# A minibinder against an Fe-S oxidoreductase from Candidatus Altarchaeota

The target oxidoreductase, possibly a single domain of it: MIDIISEKEIKKWKCVYKECEALCCAHPPLITIGSIRRISDATKLKPEEFVHLSEDKPGLFRLKTREKDGKCFFSNDDHSCELHKIDKHPLFCRMLPFKFDGLTYGDEIILRLKAIQECPGYGKGGDFDDEAKTEIEKWAARFARELENYVRLKHKGLSFNEIFNKNWREIE

The starting 63-residue binder: MTNKELVNKIFDAAREKMEKEGASEDEIMDYQLFLGFIIEQVAEKNGMTNKEAREFILKERKQ

Here is the predicted structure of the unmutated complex.
Amino acid sequence: MIDIISEKEIKKWKCVYKECEALCCAHPPLITIGSIRRISDATKLKPEEFVHLSEDKPGLFRLKTREKDGKCFFSNDDHSCELHKIDKHPLFCRMLPFKFDGLTYGDEIILRLKAIQECPGYGKGGDFDDEAKTEIEKWAARFARELENYVRLKHKGLSFNEIFNKNWREIE
Amino acid sequence: MTNKELVNKIFDAAREKMEKEGASEDEIMDYQLFLGFIIEQVAEKNGMTNKEAREFILKERKQ
Repeated sequence: MIDIISEKEIKKWKCVYKECEALCCAHPPLITIGSIRRISDATKLKPEEFVHLSEDKPGLFRLKTREKDGKCFFSNDDHSCELHKIDKHPLFCRMLPFKFDGLTYGDEIILRLKAIQECPGYGKGGDFDDEAKTEIEKWAARFARELENYVRLKHKGLSFNEIFNKNWREIE
Repeated sequence: MTNKELVNKIFDAAREKMEKEGASEDEIMDYQLFLGFIIEQVAEKNGMTNKEAREFILKERKQ
């Protein structure tokens, strides 16, 4: 079971990446196996070209950064995101303005989200209604499921490449 | 105590400790996402259930 807790009530929110100069992309986003595969399929890049494939925290990968400014690999100089333009941006990025504040699994998936404090998007855009919140909870749940699926397959002895090439239903 | 209540106490304890030690929000988030794996490792190493491992970890953090 997935349980999602929001710490902060948000009335309105819209991403204003040009105004904040893509502040969130100053830290490389976390990325799960399914997002890596979706991006690889769309861009024809191999995972090692855009992701740090460290297994220090199994299933929790990070996008590489641009050398010149430390922003996300797919960030443009005008602060737009190449992955957002083609609707292939990671699950982590789809949950904004929320970030993770906890996750457990193994017997039951329980995750917690926390609204970011410093975002000029608050108070802008349309109403942040129950539909918007439900959408973010959907992306967070999918992130958690992909992480648990990766860890389970890793425990069975599969390599990154073996998991990367599994049927979608086994990784998503 | 329910699993949800236990887990939330673990998340709160971890955040409180890391904030006191000056950890950044990104460092806290990374650790909070890693807790699921840590709990499984504690459970396996000590021959206990995941719930028992969570209870053990919560007790250790209050000390």

The site centred on the target's strand residues Lys99 to Thr104, together with Ile110, Arg112 and Lys114. Binder helix 1 lay against these strands, with Val7 and Phe11 flanked by salt bridges. Helix 2 set Met29 and Leu33 on a hydrophobic patch formed by target Leu60, Phe92, Phe100 and Leu103, while helix 3 reached target Asp107.

All structures and all verdicts on binding here came from computation, not from experiment. Each variant was made by editing the running best, initially the starting binder, and was compared with it.

## The strand face and the hydrophobic patch

Asp12→Arg with Glu25→Pro was predicted to destabilize the complex greatly. Asp12, on helix 1, had formed a salt bridge with target Arg112, whereas Glu25, on helix 2, had only grazed target Lys114. The variant could not be placed reliably, but setting one arginine against another may have turned attraction into repulsion, and proline could have disturbed the helix.

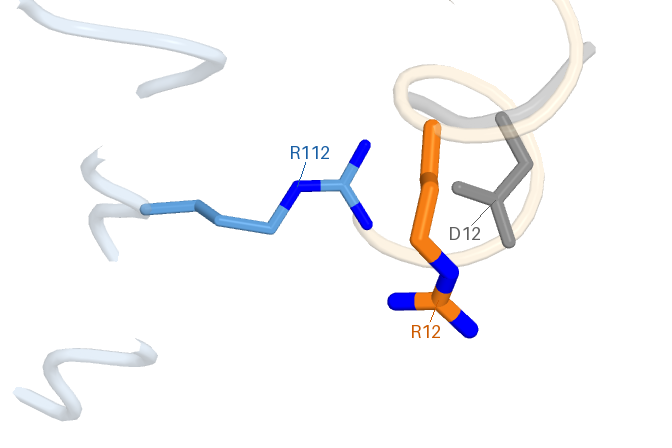
Asp12→Arg near target Arg112, overlaid on the earlier pose, with the old side chain gray, the new one orange and target residues blue. These views use one predicted model apiece and draw its polar contacts as dashes; the discussion ignores those that don't recur across predictions.

A large destabilization was also predicted for Met29→Gly with Leu33→Glu. Met29 had rested against target Phe92, Lys99 and Phe100, and Leu33 against target Leu60, Phe100 and Leu103. No dependable binding mode emerged. Glycine would presumably leave a cavity, and glutamate would bring a charge into a nonpolar patch.

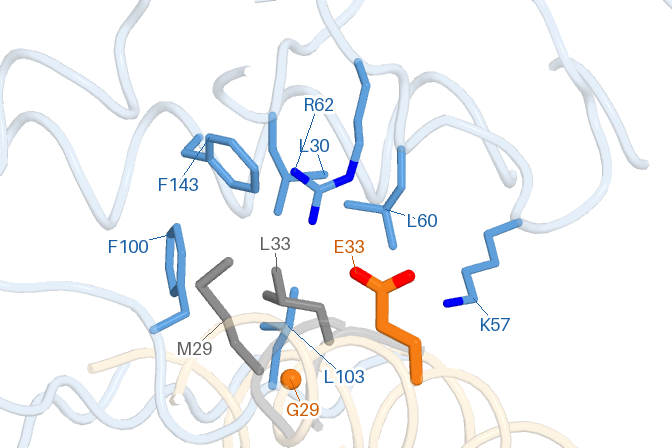
Met29→Gly and Leu33→Glu on the earlier pose, with target Leu60, Phe100 and Leu103.

Asn8→Glu and Ile39→His together were predicted to destabilize the complex severely, leaving its geometry uncertain. Asn8 on helix 1 had merely brushed target Arg112, as Ile39 on helix 2 had target Thr104. Such light contacts did not explain the loss.

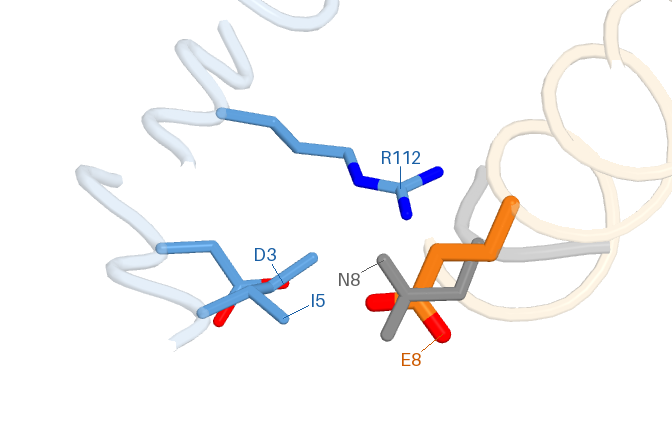
Asn8→Glu beside target Asp3, Ile5 and Arg112.

Pairing Glu25→Leu with Gln32→Arg was predicted to be strongly destabilizing. Glu25 was peripheral, but Gln32 on helix 2 had leaned on target Asp101 and hydrogen-bonded to its backbone. Arginine may have been too long to fit there, although the model was too uncertain to show it.

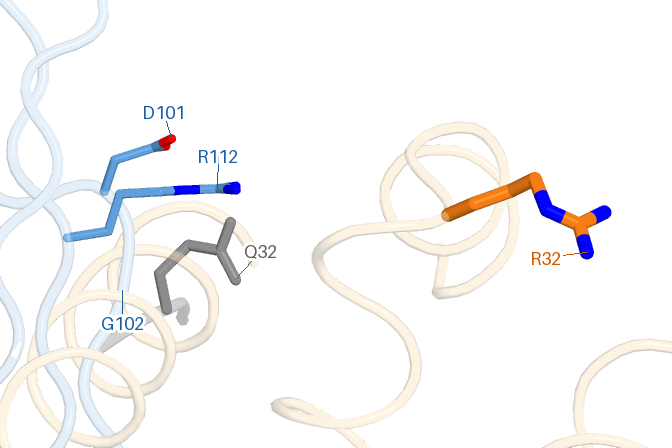
Gln32→Arg superposed on the earlier pose, near target Asp101, Gly102 and Arg112.

For Lys4→Phe with Leu35→Met, the prediction was a much less stable complex. Lys4, early in helix 1, had made a salt bridge with target Asp3, while Leu35 on helix 2 had no consistent partner. The binder found no clear position, perhaps in part because phenylalanine could not pair with the carboxylate.

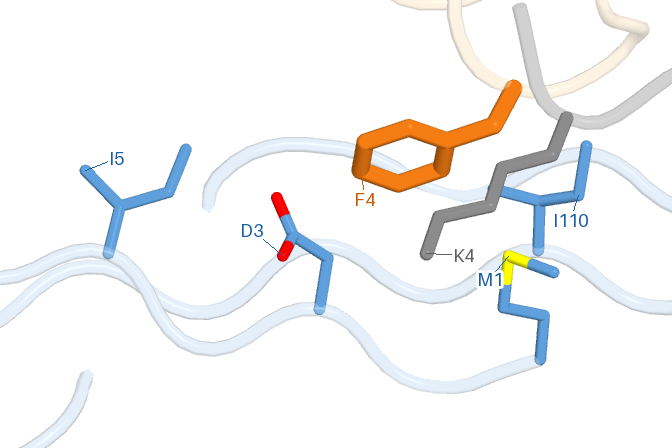
Lys4→Phe among target Met1, Asp3, Ile5 and Ile110.

Asp12→Leu with Asn50→Val was predicted to destabilize the complex sharply, and gave no trustworthy pose. Leucine removed the charge facing target Arg112, and valine replaced a polar helix 3 residue that had touched target Asp107. Both nonpolar side chains seemed poor partners for charged neighbours.

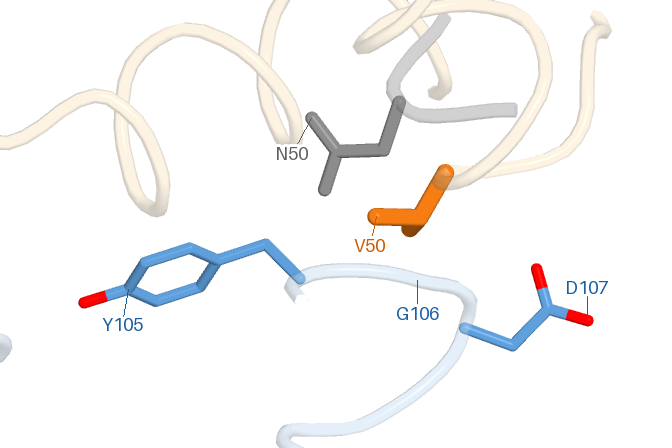
Asn50→Val by target Tyr105, Gly106 and Asp107.

The variant carrying Phe11→Ile and Leu33→Trp was predicted to destabilize the complex heavily. The Phe11 ring had covered target Gly102, Leu103, Thr104 and Arg112. The new contacts were unresolved, but isoleucine would likely cover less of that strand surface, and tryptophan might have overfilled the space beside target Phe100.

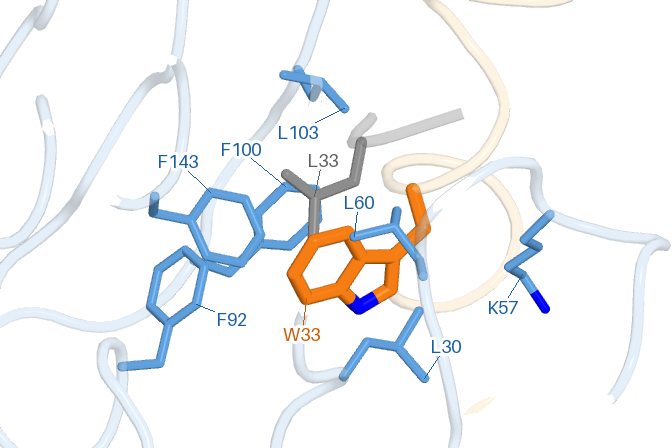
Leu33→Trp with target Leu60, Phe92, Phe100 and Leu103.

## The target strand at Asp101 and the neighbouring loops

Gln32→Val with Phe34→Met brought a large predicted destabilization and no settled pose. Valine lacked the amide that had bonded to the backbone of target Asp101, and its branching is unfavourable in helices. Methionine replaced a helix 2 ring that had lain against target Lys57, so either edit could have contributed.

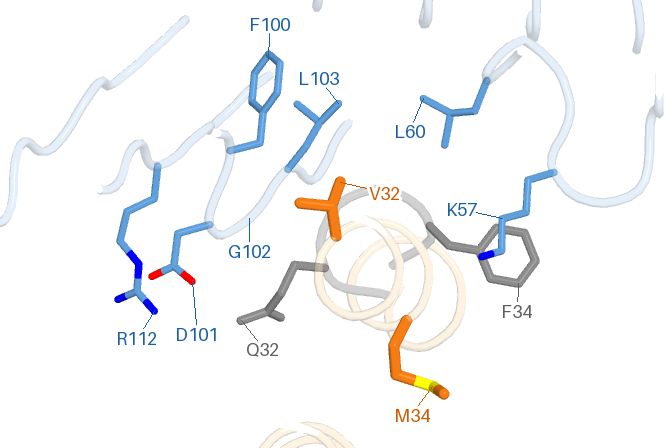
Gln32→Val and Phe34→Met on the earlier pose, with target Lys57, Phe100 and Asp101.

Asn8→Leu with Gln32→Met was predicted to destabilize the complex, though less drastically than the preceding variants. Leu8 skimmed target Arg112 as asparagine had. Met32 lay against target Asp101 and Gly102 without the backbone hydrogen bond, suggesting that a neutral side chain of similar length was a partial substitute. Binder Glu25 gained a salt bridge to target Lys99 and binder Leu33 reached target Lys57, but binder Met29 and Asn50 parted from target Lys99 and Asp107, respectively.

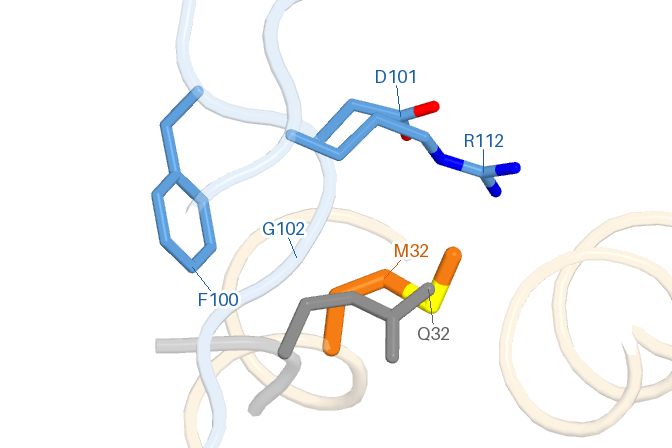
Gln32→Met beside target Phe100, Asp101, Gly102 and Arg112.

Combining Asp12→Glu and Gln32→Lys was predicted to destabilize the complex greatly. Glutamate kept the charge that had paired with target Arg112, and lysine might in principle have paired with target Asp101, yet no convincing arrangement resulted. Matching charges was apparently not enough.

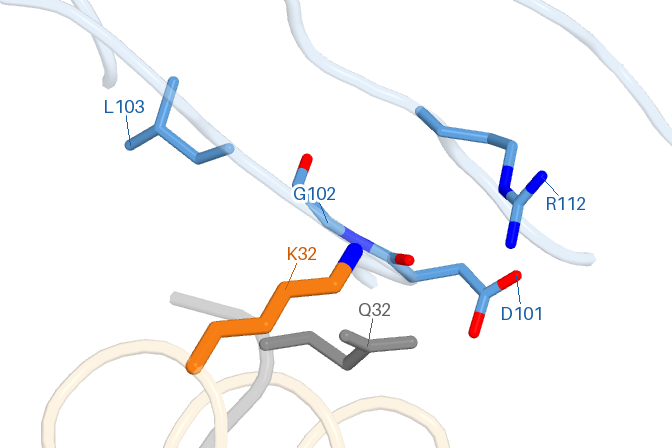
Gln32→Lys overlaid on the earlier pose, near target Asp101, Gly102 and Arg112.

With Asn8→Leu and Phe37→Pro, the complex was predicted to be far less stable and its geometry was undefined. Phe37 had contacted target Pro58, and proline both removed that ring and probably distorted helix 2. Leu8, near target Arg112, had already appeared in a milder loss, which cast suspicion on the proline without isolating it.

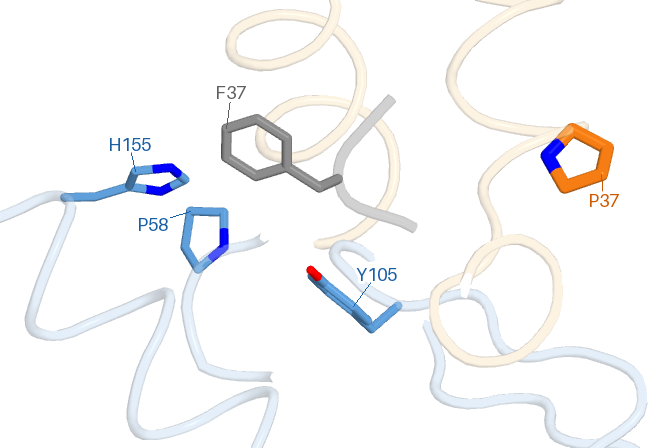
Phe37→Pro on the earlier pose, with target Pro58, Tyr105 and His155.

Gln32→His plus Gly36→Trp was predicted to destabilize the complex severely. Gly36 on helix 2 had only just met target Leu103. No reliable placement was found, but tryptophan may have wedged the helix away from the strand while histidine altered the fit at target Asp101.

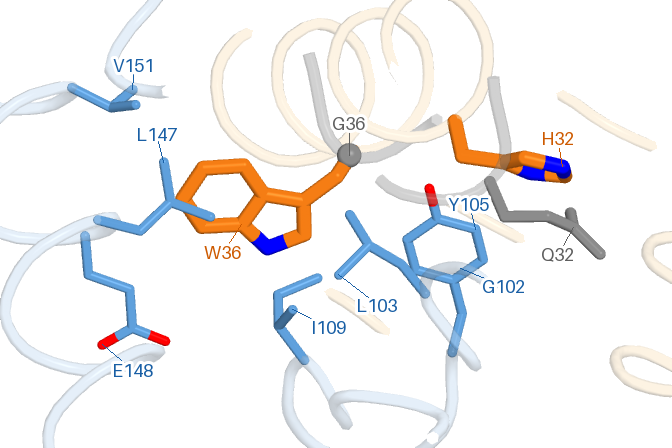
Gln32→His and Gly36→Trp with target Gly102, Leu103, Tyr105 and Leu147.

A steep fall in stability was predicted for Gln32→Ser with Leu33→Thr, and the pose was again doubtful. Serine was probably too short to reach target Asp101, and threonine offered less nonpolar surface to target Leu60, Phe100 and Leu103.

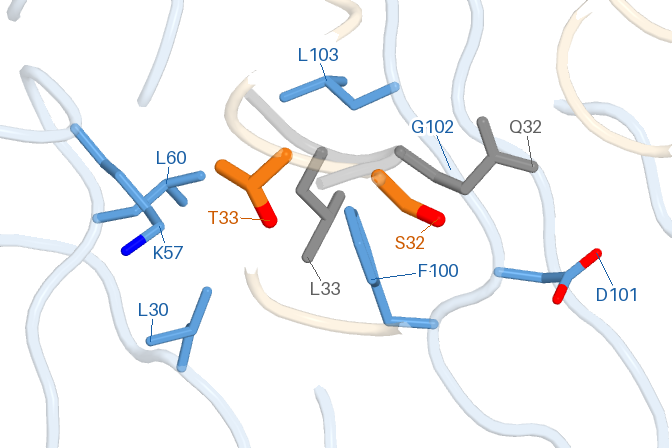
Gln32→Ser and Leu33→Thr near target Leu60, Phe100, Asp101 and Leu103.

Arg15→Pro with Phe37→Ser was predicted to destabilize the complex by a wide margin. Arg15 on helix 1 had formed a salt bridge with target Asp101 and lain along target Lys114 despite their like charges. The new contacts could not be read, but proline removed the charge and probably bent the helix, while serine would present little surface to target Pro58.

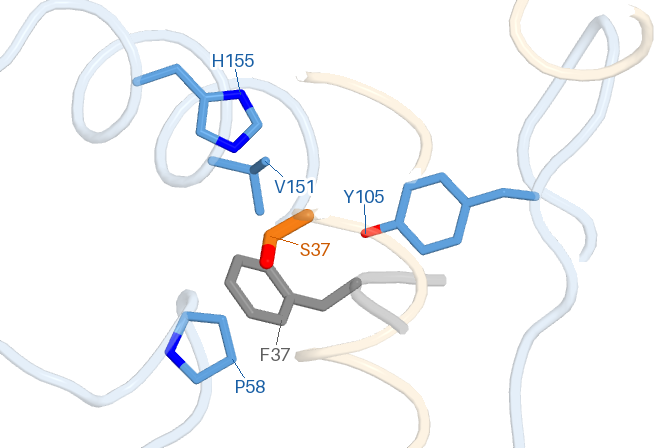
Phe37→Ser with target Pro58, Tyr105, Val151 and His155.

Met29→Lys with Gln32→Leu was predicted to destabilize the complex strongly, with no credible placement. Lysine would put a positive charge where methionine had nestled against target Phe92, Phe100 and the likewise positive Lys99, probably a poor match. The leucine side chain could offer target Asp101 no hydrogen bond.

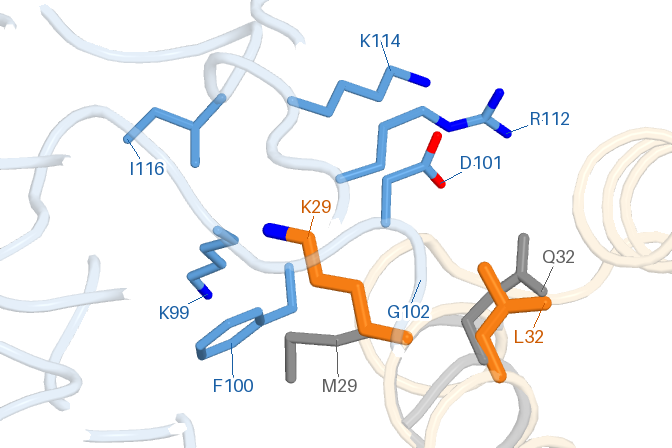
Met29→Lys and Gln32→Leu on the earlier pose, with target Lys99, Phe100 and Asp101.

When Lys4→Gln was joined by Gln32→Asn, the complex was predicted to be greatly destabilized. Gln4 still touched target Asp3 but could not form the salt bridge. The shorter Asn32 kept the hydrogen bond to the backbone of target Asp101 but no longer leaned on that residue. Binder Leu33 reached target Lys57 and binder Glu40 bonded to the backbone of target Gly106, apparently too little to offset the lost charge and surface.

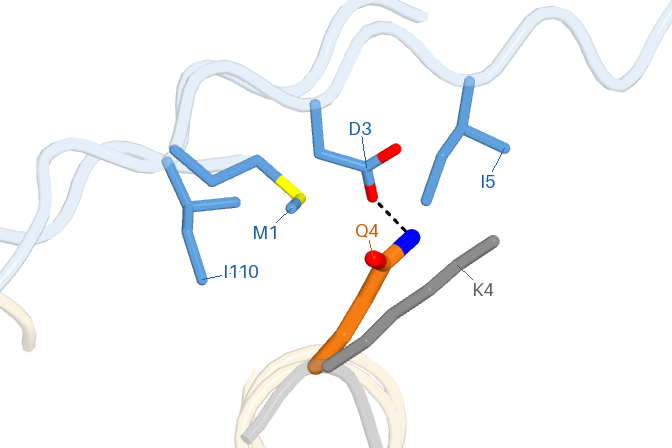
Lys4→Gln among target Met1, Asp3, Ile5 and Ile110.

## Around the target's Pro58 and Tyr105 loops

Leu33→Tyr with Phe34→Tyr was predicted to stabilize the complex, and this variant became the running best. Tyr33 kept leucine's contacts with target Leu60 and Phe100, gave up Leu103, and extended to target Lys57, Pro58 and Leu147. It also hydrogen-bonded to the backbone of target Pro58, so a ring with a polar tip seemed well suited to a nonpolar patch bordered by a loop. Tyr34 had no lasting target contact, and target Lys57, the former partner of binder Phe34, now formed a salt bridge with binder Asp30. Binder Asp26 gained one with target Arg62, while binder Gln32 lost its backbone hydrogen bond and binder Asn50 left target Asp107. The contacts pointed toward Tyr33, but neither edit was tested alone.

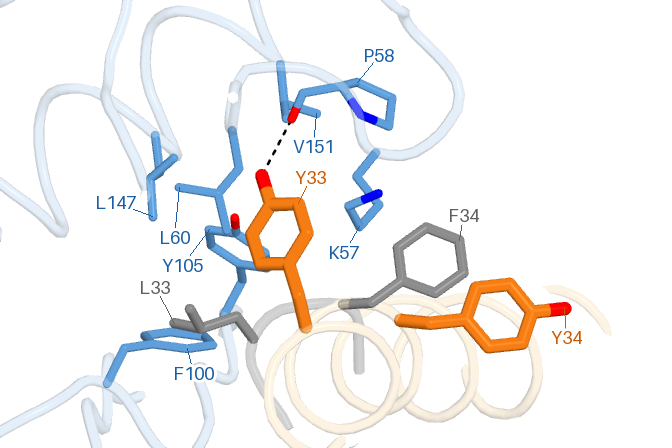
Leu33→Tyr and Phe34→Tyr with target Lys57, Pro58, Leu60, Phe100 and Leu147.

Val7→Leu and Ile39→His, added to the two tyrosines, were predicted to destabilize the complex severely and were not kept. Val7 on helix 1 had fitted among target Thr104, Ile110 and Arg112, and leucine retained only the first two. His39 lost isoleucine's light touch on target Thr104. Binder Gln32 recovered its backbone hydrogen bond and binder Glu40 met target Gly106, but binder Met29 and Tyr33 drew away from target Phe92 and Leu147, suggesting that helix 2 sat differently. Both variants containing His39 had now fared badly, though each carried a second edit.

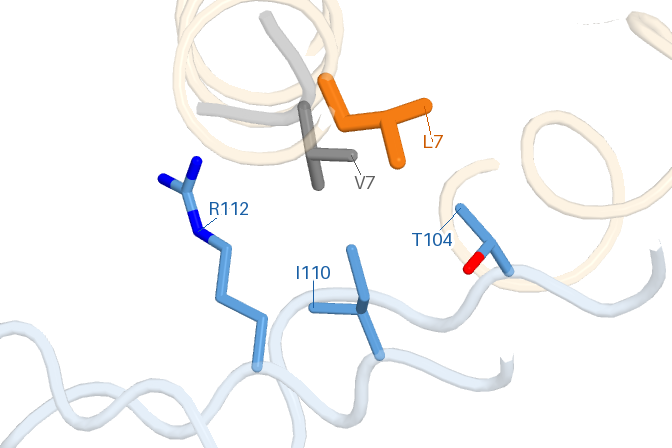
Val7→Leu beside target Thr104, Ile110 and Arg112.

Phe37→Met with Arg54→Glu was predicted to stabilize the complex, and both edits were carried forward. In the running best, Phe37 had lain against target Tyr105 and Val151, whereas the more flexible Met37 settled on target Pro58. Arg54 on helix 3 had made a salt bridge with target Asp107 and a hydrogen bond to the backbone of target Tyr105, and Glu54 kept neither. Binder Lys4 gained a contact with target Met1. Methionine may have fitted better next to binder Tyr33, but with those polar bonds lost, the contacts did not fully explain the gain.

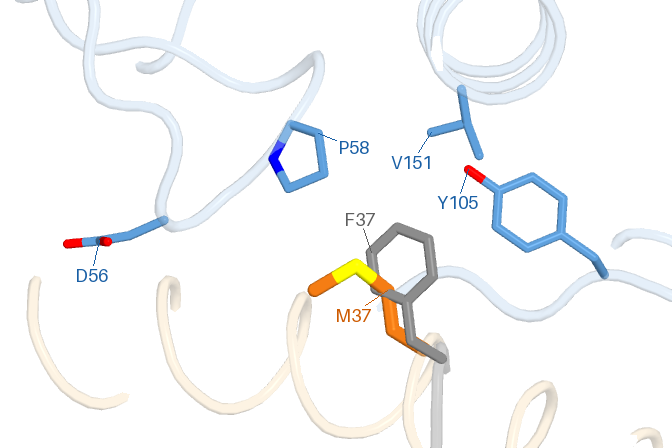
Phe37→Met near target Asp56, Pro58, Tyr105 and Val151.

## The interface as a whole

The overall best design carried Leu33→Tyr, Phe34→Tyr, Phe37→Met and Arg54→Glu. It was predicted to form a far more stable complex than the starting binder, and its interface was modelled with confidence.

Its sequence: MTNKELVNKIFDAAREKMEKEGASEDEIMDYQYYLGMIIEQVAEKNGMTNKEAEEFILKERKQ

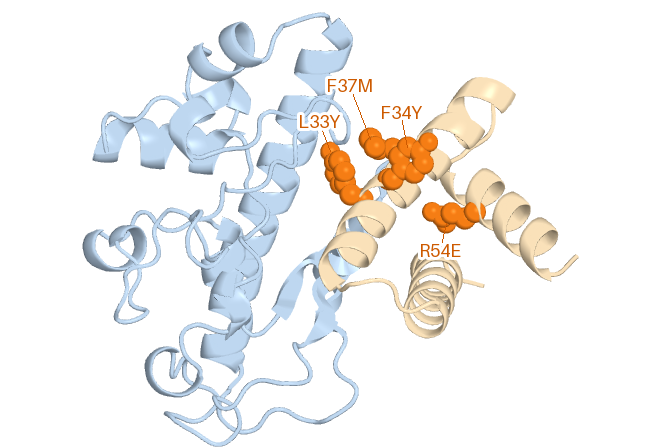
The final complex, with the target pale blue, the binder pale orange and the side chains that differ from the start as orange spheres.

Along binder helix 1, the predictions favoured a compact valine at 7 and an aromatic ring at 11 over the strands around target Thor104. Complementary polar side chains framed them: Lys4 paired with target Asp3, Asp12 with target Arg112 and Arg15 with target Asp101, while Asn8 hydrogen-bonded to target Asp3 and Arg112.

Along helix 2, they favoured nonpolar methionine at 29 against target Phe92 and Phe100, and glutamine at 32, which could both lean on and hydrogen-bond to target Asp101. Tyrosine at 33 linked the hydrophobic patch to the backbone of target Pro58, with methionine at 37 alongside. Acidic side chains at 26 and 30 met target Arg62, the latter also reaching target Lys57. The direct contacts of binder positions 34 and 54 appeared dispensable.

The predictions disfavoured variants with a charge or a small side chain at binder position 29 or 33, tryptophan at 33 or 36, histidine at 39, proline in the interface helices, or any tested replacement of Lys4, Asp12 or Gln32. Because the edits always came in pairs, each of these single-position preferences remained an inference.